# Designing a minibinder for a ribonuclease P protein

The target was the ribonuclease P protein component from Poribacteria bacterium.

Target sequence: MKYEKIRRGWQFEKVYKEGSKYSDDLFVLYALPNNTKEVRIGLTVTKKIGKSVQRNRIKRLIREAIRLTDGILPGNDIVVVARKSSAKLKCYQVKNSLNQLLRRAKLIET

Starting binder: DETFDFSFEGLTPDEAIVNKMYSILINEFVDVQDSLDEIAESGDDSAEAQELRRSLERREAIVNEMFPMLNALHAKVEAAR

This is the structural model for those sequences.
């Protein structure tokens, strides 16, 4: 597996409380150094996106976009929050937005 | 159909309850933060927007008070493993 998952609530809370925040109208990205060699990814989707099918769809697209993103800086916990405006995006739009946020966070190279 | 990508696999009953409480608080935190972000991004400084912002900030303060309590409970459950 290319990247690990953030699986527990206390890990999400730590990233939200202590992490750096980057956002656009589609996503919010939080990033926190984790003192390991791993990249760990967590996903959150606001209830504003709509019904469960829509939320599960955007979660799947985010996972795919991250899987296709090479070179995320090791040793970071990253939480991606999908905002309402992301509900109808295609995979390439999701990847483009997330990569711009990752670059702003200095988690991937330009 | 979950708002976030939590896992309950392999948790003891005590760990699962704590993890579920985190899910509730995190869901509220994320919704409040997103609503505050939307107001800030809109540039709406009407009296209605200012009152909504204050209400959201009060909810944010409540959630932020509850997280340390939940963190202490998490630590207690972990120490008992």
């Amino acid at each position: 597996m290319k990247y690990e998952k953030i699986r527990r609530g206390w890990q999400f809370e730590k990233v939200y409380k202590e992490g750096s925040k980057y956002s656009d109208d589609l996503f919010v990205l939080y990033a926190l150094p984790n003192n390991t060699k791993e990249v760990r990814i967590g996903l959150t989707v606001t209830k504003k996106i709509g019904k469960s099918v829509q939320r599960n769809r955007i979660k799947r697209l985010i996972r795919e976009a991250i899987r296709l993103t090479d070179g995320i800086l090791p040793g970071n916990d990253i939480v991606v929050v999908a905002r309402k405006s992301s509900a109808k995006l295609k995979c390439y739009q999701v990847k483009n937005s997330l990569n711009q946020l990752l670059r702003r966070a200095k988690l991937i190279e330009t | 159909d979950e708002t976030f990508d939590f896992s309950f696999e392999g948790l003891t009953p005590d760990e699962a309850i704590v993890n579920k409480m985190y899910s509730i608080l995190i869901n509220e935190f994320v919704d409040v933060q997103d609503s505050l972000d939307e107001i800030a991004e809109s540039g709406d400084d009407s009296a209605e927007a200012q009152e909504l912002r204050r209400s959201l900030e009060r909810r944010e303060a409540i959630v932020n008070e509850m997280f340390p309590m939940l963190n202490a409970l998490h630590a207690k459950v972990e120490a008992a493993r």

All structures and binding outcomes described here were computed predictions, not measurements.

## 1. E2D, N19Q, E38T

These substitutions improved predicted binding, and the design became the parent. In the binder's N-terminal loop, the shorter Asp2 kept a backbone hydrogen bond to target Lys59, adding a hydrogen bond to Ser52 and a salt bridge to Arg55. In helix 1, the longer Gln19 reached the backbone of target Arg7 as well as Gly9. These gains may have outweighed losing binder Glu38's salt bridge to target Lys48.

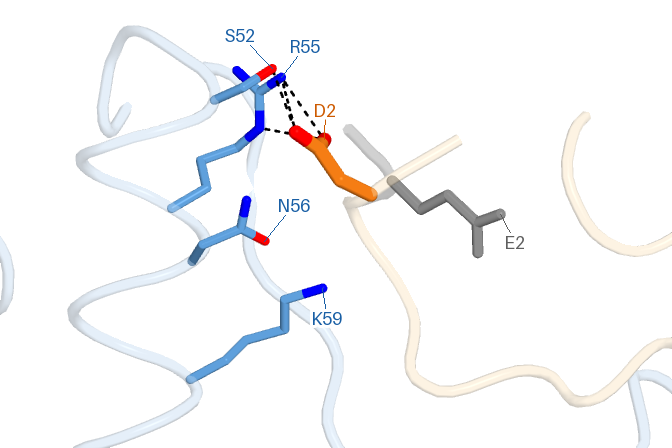
E2D with target Ser52, Arg55, Asn56 and Lys59, showing the old side chain in gray, the new in orange and target residues in blue. Throughout, dashed lines are the polar contacts of just the one model drawn; the text follows the consensus of the predictions, so the two can differ.

## 2. F29L, D37E, F67Y

Predicted binding was greatly reduced, and the parent stayed. In binder helix 1, Leu29 lost the contact phenylalanine had made with target Tyr16, while Glu37 kept the salt bridge to target Lys21 and added one to Arg83. Binder Tyr67, in helix 2, still lay against target Glu13. Lost aromatic packing may have mattered more than the extra charge pair.

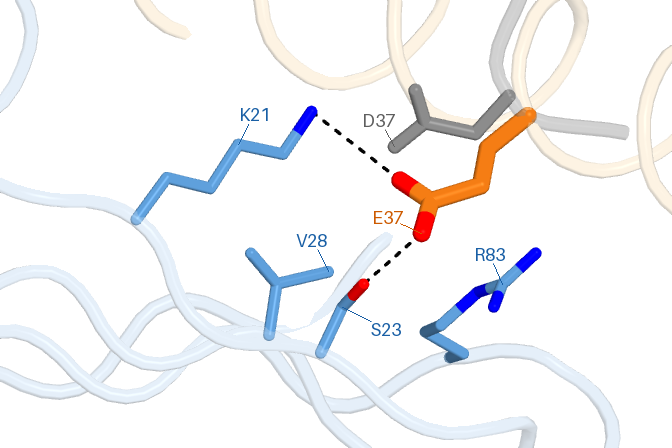
D37E with target Lys21, Ser23, Val28 and Arg83.

## 3. E9Q, Y22I, D31Q

This design was inferior by the score and was dropped. Binder Tyr22 had covered target Gly9 and Trp10, but the smaller isoleucine reached only Gly9. Neutral Gln31 gave up a salt bridge to target Lys48, while binder Gln9 preserved a backbone hydrogen bond to target Arg8. Either helix 1 loss could have contributed.

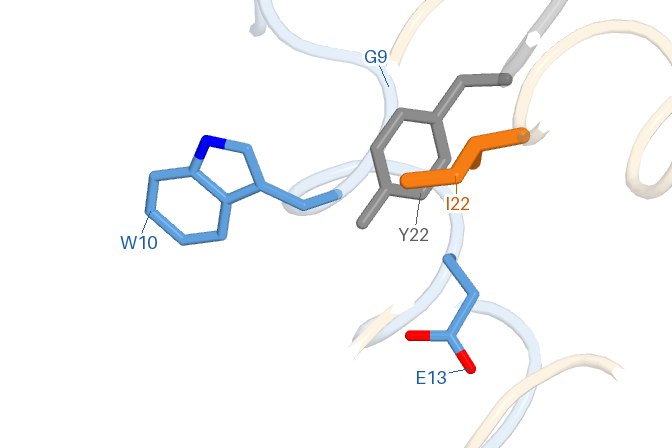
Y22I with target Gly9, Trp10 and Glu13.

## 4. E9F, Y22R, V30I, F67Q

The combination was predicted to be severely damaging and was discarded. In the parent, binder Tyr22, Val30 and Phe67 had rested against target Trp10, Thr44 and Glu13, respectively, and Glu9 had bonded to target Arg8 through backbone. No reliable binding arrangement emerged, so the cause could not be located.

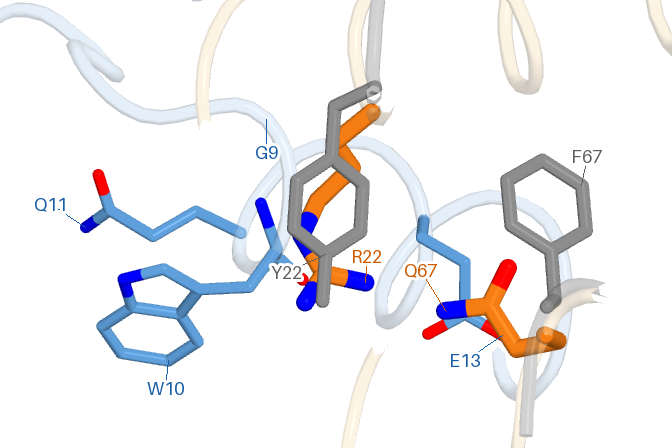
Y22R and F67Q laid onto the parent's pose, with target Gly9, Trp10, Gln11 and Glu13.

## 5. D1R, D5Q, Q19H, D31N

Predicted binding fell far below that of the parent, which was retained. The binder's placement was too uncertain to read new contacts. Three acids had been removed, including Asp5 and Asp31, the partners of target Arg63 and Lys48, and an arginine added, plausibly a poor match for this basic surface. Binder Gln19, which had bonded to the target backbone, was also gone.

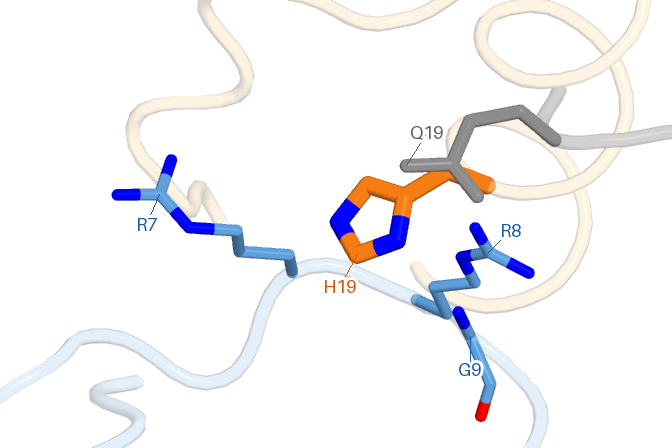
Q19H with target Arg7, Arg8 and Gly9.

## 6. D5F, S7E, E9W, L11D

These loop substitutions were predicted to be highly damaging and were not kept. Binder Phe5 still touched target Leu43 but lost the backbone pairing with it and the salt bridge to Arg63. Binder Glu7 and Asp11 lost their holds on target Arg7 and Arg8, and Trp9 only grazed Arg8. The binder shifted, suggesting that this loop had helped to position it.

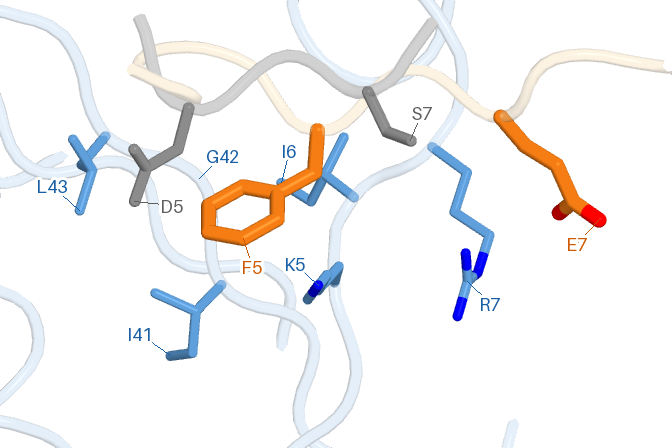
D5F and S7E, with the old binder laid onto the new pose, near target Ile6, Arg7, Gly42 and Leu43.

## 7. D1Q, F8K, D34Q

Predicted binding was reduced, leaving the parent in place. Binder Asp34 had formed salt bridges with both target Lys48 and Arg83, whereas glutamine offered a hydrogen bond to the backbone of target Ala82, probably a poor exchange. In the binder's loop, Gln1 settled against target Lys47 and Lys8 made no lasting contact.

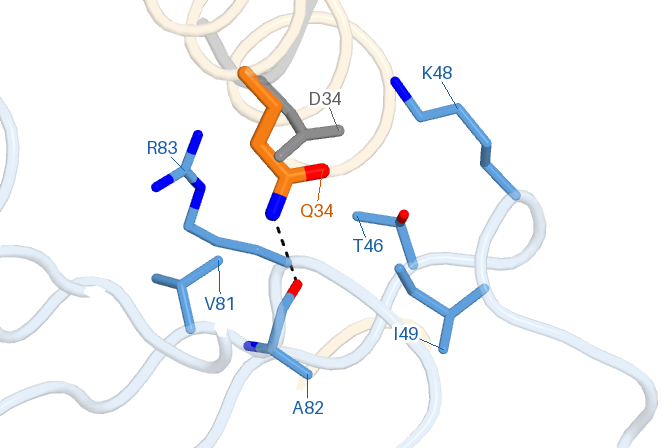
D34Q with target Thr46, Lys48, Ala82 and Arg83.

## 8. F6R, L11M, F67I

This design was far inferior by the score and was set aside. It gave no trustworthy model of the complex. Binder Phe6 had lain on target Gly9 and Phe12, and arginine would bring a positive charge to that nonpolar patch, close to target Arg7. The changes at binder Leu11 and Phe67, which had touched target Arg8 and Glu13, might also have contributed.

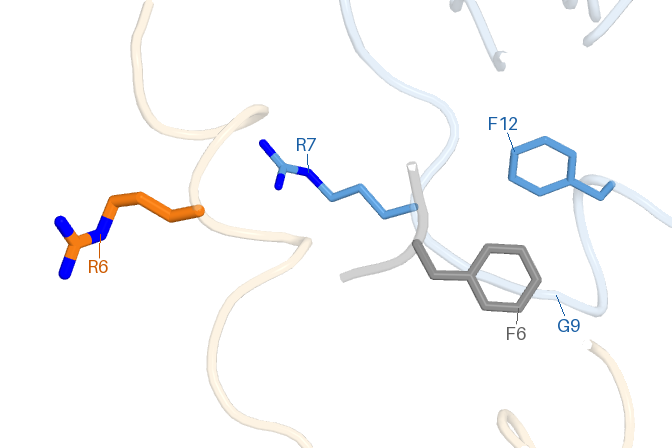
F6R laid onto the parent's pose, with target Arg7, Gly9 and Phe12.

## 9. D2E, L11N, E41Q

Predicted binding was sharply reduced, so the parent remained. Binder Glu2 lost aspartate's bonds to target Ser52, Arg55 and Lys59, and neighbouring Thr3 lost its backbone pairing with target Val45. Binder Asn11 left target Arg8, and Gln41 replaced a salt bridge to target Arg83 with a hydrogen bond. The starting design had held the Thr3 pairing with Glu2 present, so D2E alone seemed an incomplete explanation.

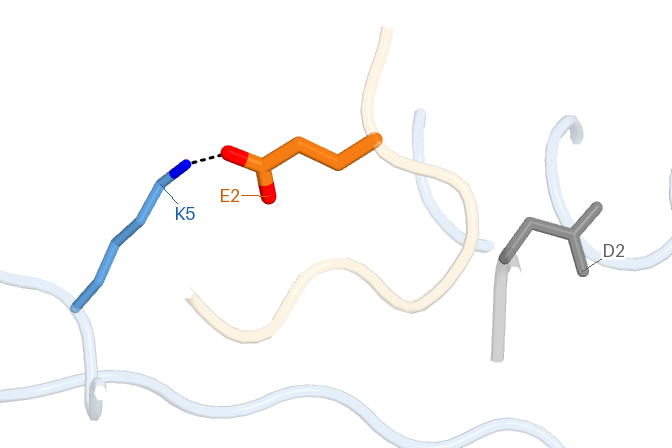
D2E, with the old binder laid onto the new pose, and target Lys5.

## 10. L11S, D31N, E41N

These substitutions were predicted to be very damaging and were dropped. Binder Asn31 hydrogen-bonded to target Thr46, but neutralizing positions 31 and 41 removed salt bridges to target Lys48 and Arg83. The small Ser11 also lost leucine's contact with target Arg8. Amides appeared to be weak replacements for these acids, although the loop change confounded the comparison.

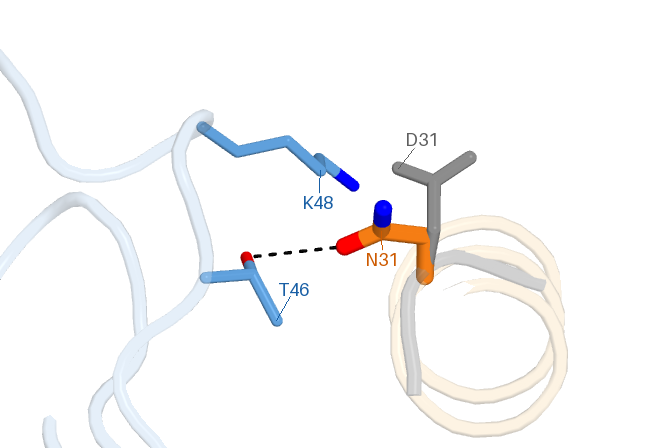
D31N with target Thr46 and Lys48.

## 11. F6Y, F67D, H74D

Predicted binding was much reduced, and the design was not kept. No dependable pose was found. Binder Tyr6 would add a hydroxyl near target Phe12, Asp67 might repel target Glu13, and Asp74 removed the ring that had met target Trp10, but these possibilities could not be separated.

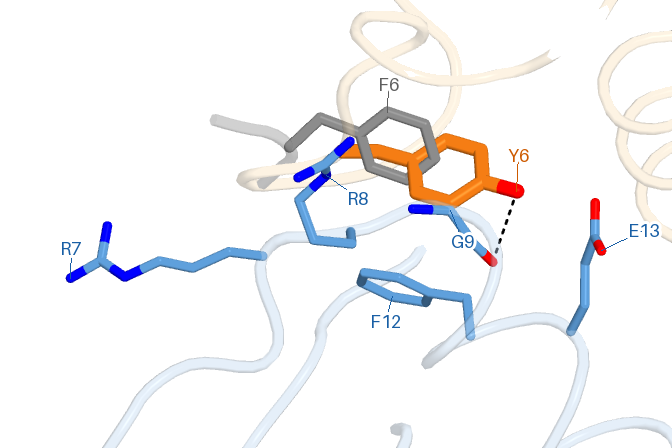
F6Y with target Arg7, Arg8, Gly9, Phe12 and Glu13.

## 12. F4H, Q33V, F67Q

The substitutions were predicted to be tolerated, with no clear gain, so the parent stood. Binder His4 kept the contact with target Thr44 and added a hydrogen bond to it, while position 33 remained peripheral. Binder Gln67 traded packing on target Glu13 for a hydrogen bond to Lys17. Neither phenylalanine seemed essential, and F67Q alone was unlikely to explain design 4.

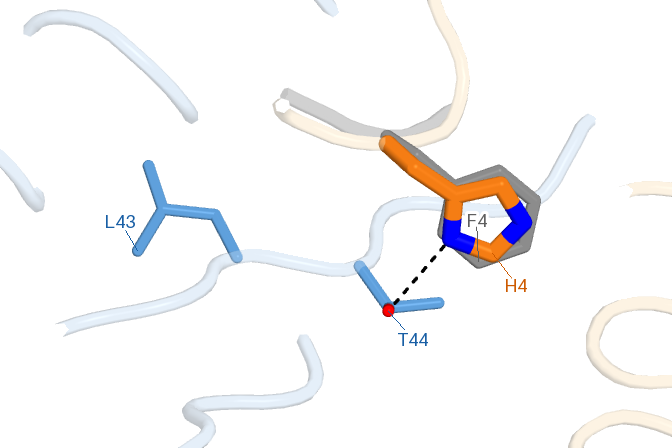
F4H with target Leu43 and Thr44.

## 13. F4T, F6L, N27D

This design was superior by the score and became the parent. Binder Thr4 hydrogen-bonded to target Thr44 and touched Phe12, suggesting that a small polar residue suited this site. Leu6 stayed on target Phe12, exchanged Gly9 for Arg8 and, unlike the earlier arginine and tyrosine, remained wholly nonpolar. Binder Asp27 only brushed target Lys47, while the unchanged Asp5 gained a salt bridge to target Lys59.

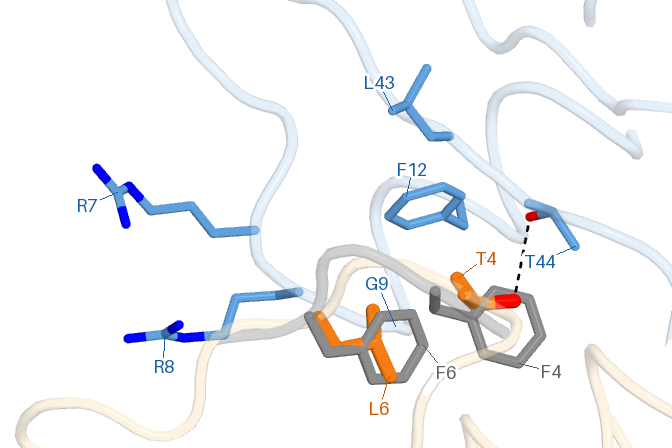
F6L and F4T with target Arg8, Gly9, Phe12 and Thr44.

## 14. D5K, S7G, F29L

Predicted binding dropped steeply, and design 13 remained the parent. Binder Lys5 lost the backbone pairing with target Leu43 and the salt bridges to Lys59 and Arg63. Gly7 still paired with target Arg7, and this time Leu29 did reach target Tyr16. Reversing the charge at position 5 was therefore the likeliest cause, though it was not tested alone.

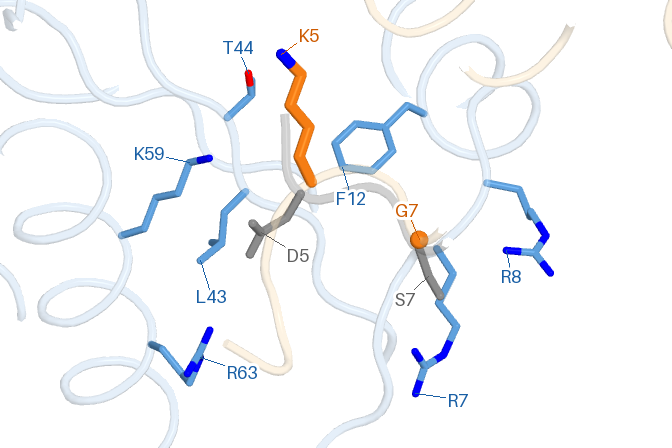
D5K and S7G with target Arg7, Leu43, Lys59 and Arg63.

## 15. D5E, F8L, I26V, D37L

This set was predicted to be damaging and was discarded. Binder Glu5 kept its bonds to target Leu43 and Arg63 but lost the salt bridge to Lys59. The smaller Val26 no longer reached target Gly9, Leu37 gave up a salt bridge to target Lys21, and position 8 stayed out of contact. Several modest losses may have accumulated.

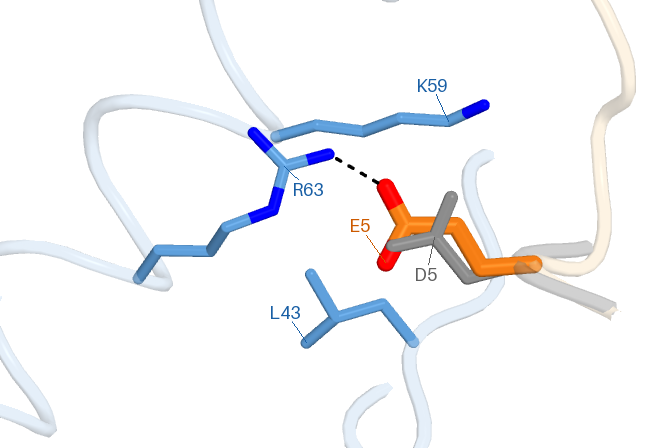
D5E with target Leu43, Lys59 and Arg63.

## 16. I26H, D31E, Q33M, D34E

The design was inferior by the score, and the parent was kept. Binder His26 added a hydrogen bond to the backbone of target Gly9, and Met33 stayed peripheral. Glu31 and Glu34 both lost their salt bridges to target Lys48, although Glu34 retained Arg83. Since charge was conserved at both positions, side-chain length probably mattered there.

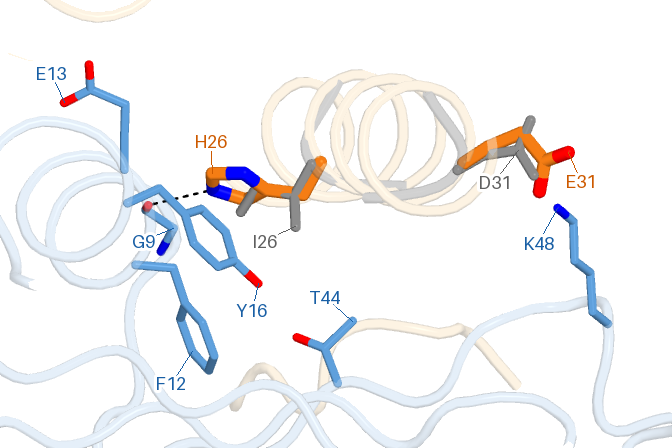
I26H and D31E with target Gly9, Phe12, Tyr16 and Lys48.

## 17. V30N, E60M, I62T, H74N

These substitutions were predicted to be advantageous and were carried forward. Binder Val30 had simply rested against target Tyr16 and Thr44, whereas asparagine hydrogen-bonded to both and touched Val81. In binder helix 2, Met60 and Thr62 made no persistent target contact, and Asn74 largely withdrew from target Trp10. Satisfying two target hydroxyls was a plausible benefit, though binder Glu78 also gained a salt bridge to target Arg8.

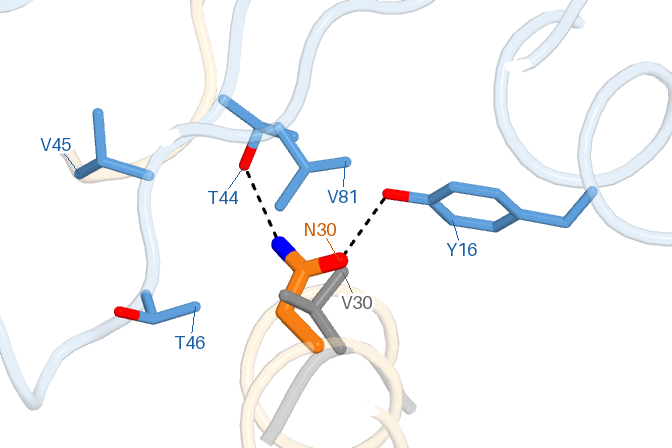
V30N with target Tyr16, Thr44, Val45, Thr46 and Val81.

## What the predictions favored

Design 17 was the best overall, with a confidently modelled interface and predicted binding far better than at the start.

Final binder: DDTTDLSFEGLTPDEAIVQKMYSILIDEFNDVQDSLDTIAESGDDSAEAQELRRSLERRMATVNEMFPMLNALNAKVEAAR

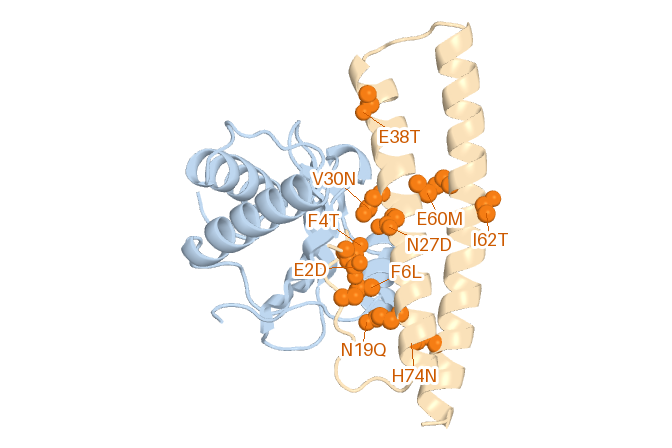
The final complex, with the target in pale blue, the binder in pale orange and side chains that differ from the start as orange spheres.

Because substitutions came in groups, preferences at single positions remained inferences. The predictions favored a binder loop whose positions 3, 5 and 7 paired backbone to backbone with target Val45, Leu43 and Arg7. They favored aspartate at 2 and especially at 5, facing target Lys59 and Arg63, with a small hydrogen-bonding residue at 4 and nonpolar leucine at 6 against target Phe12.

In helix 1, the favored binder used Gln19 to reach the target backbone, Tyr22, Ile26 and Phe29 to cover target Trp10, Phe12 and Tyr16, and Asn30 to bond with target Tyr16 and Thr44. Binder acids at 27, 31, 34, 37 and 41 faced target Lys47, Lys48, Arg83 and Lys21. Helix 2 appeared more adaptable.

The predictions argued against removing or reversing these negative charges, lengthening the aspartates at 5, 31 and 34, and placing arginine or tyrosine at 6. They also counselled caution at binder Leu11: every design that replaced it fared much worse, although its target contact had disappeared in the final model.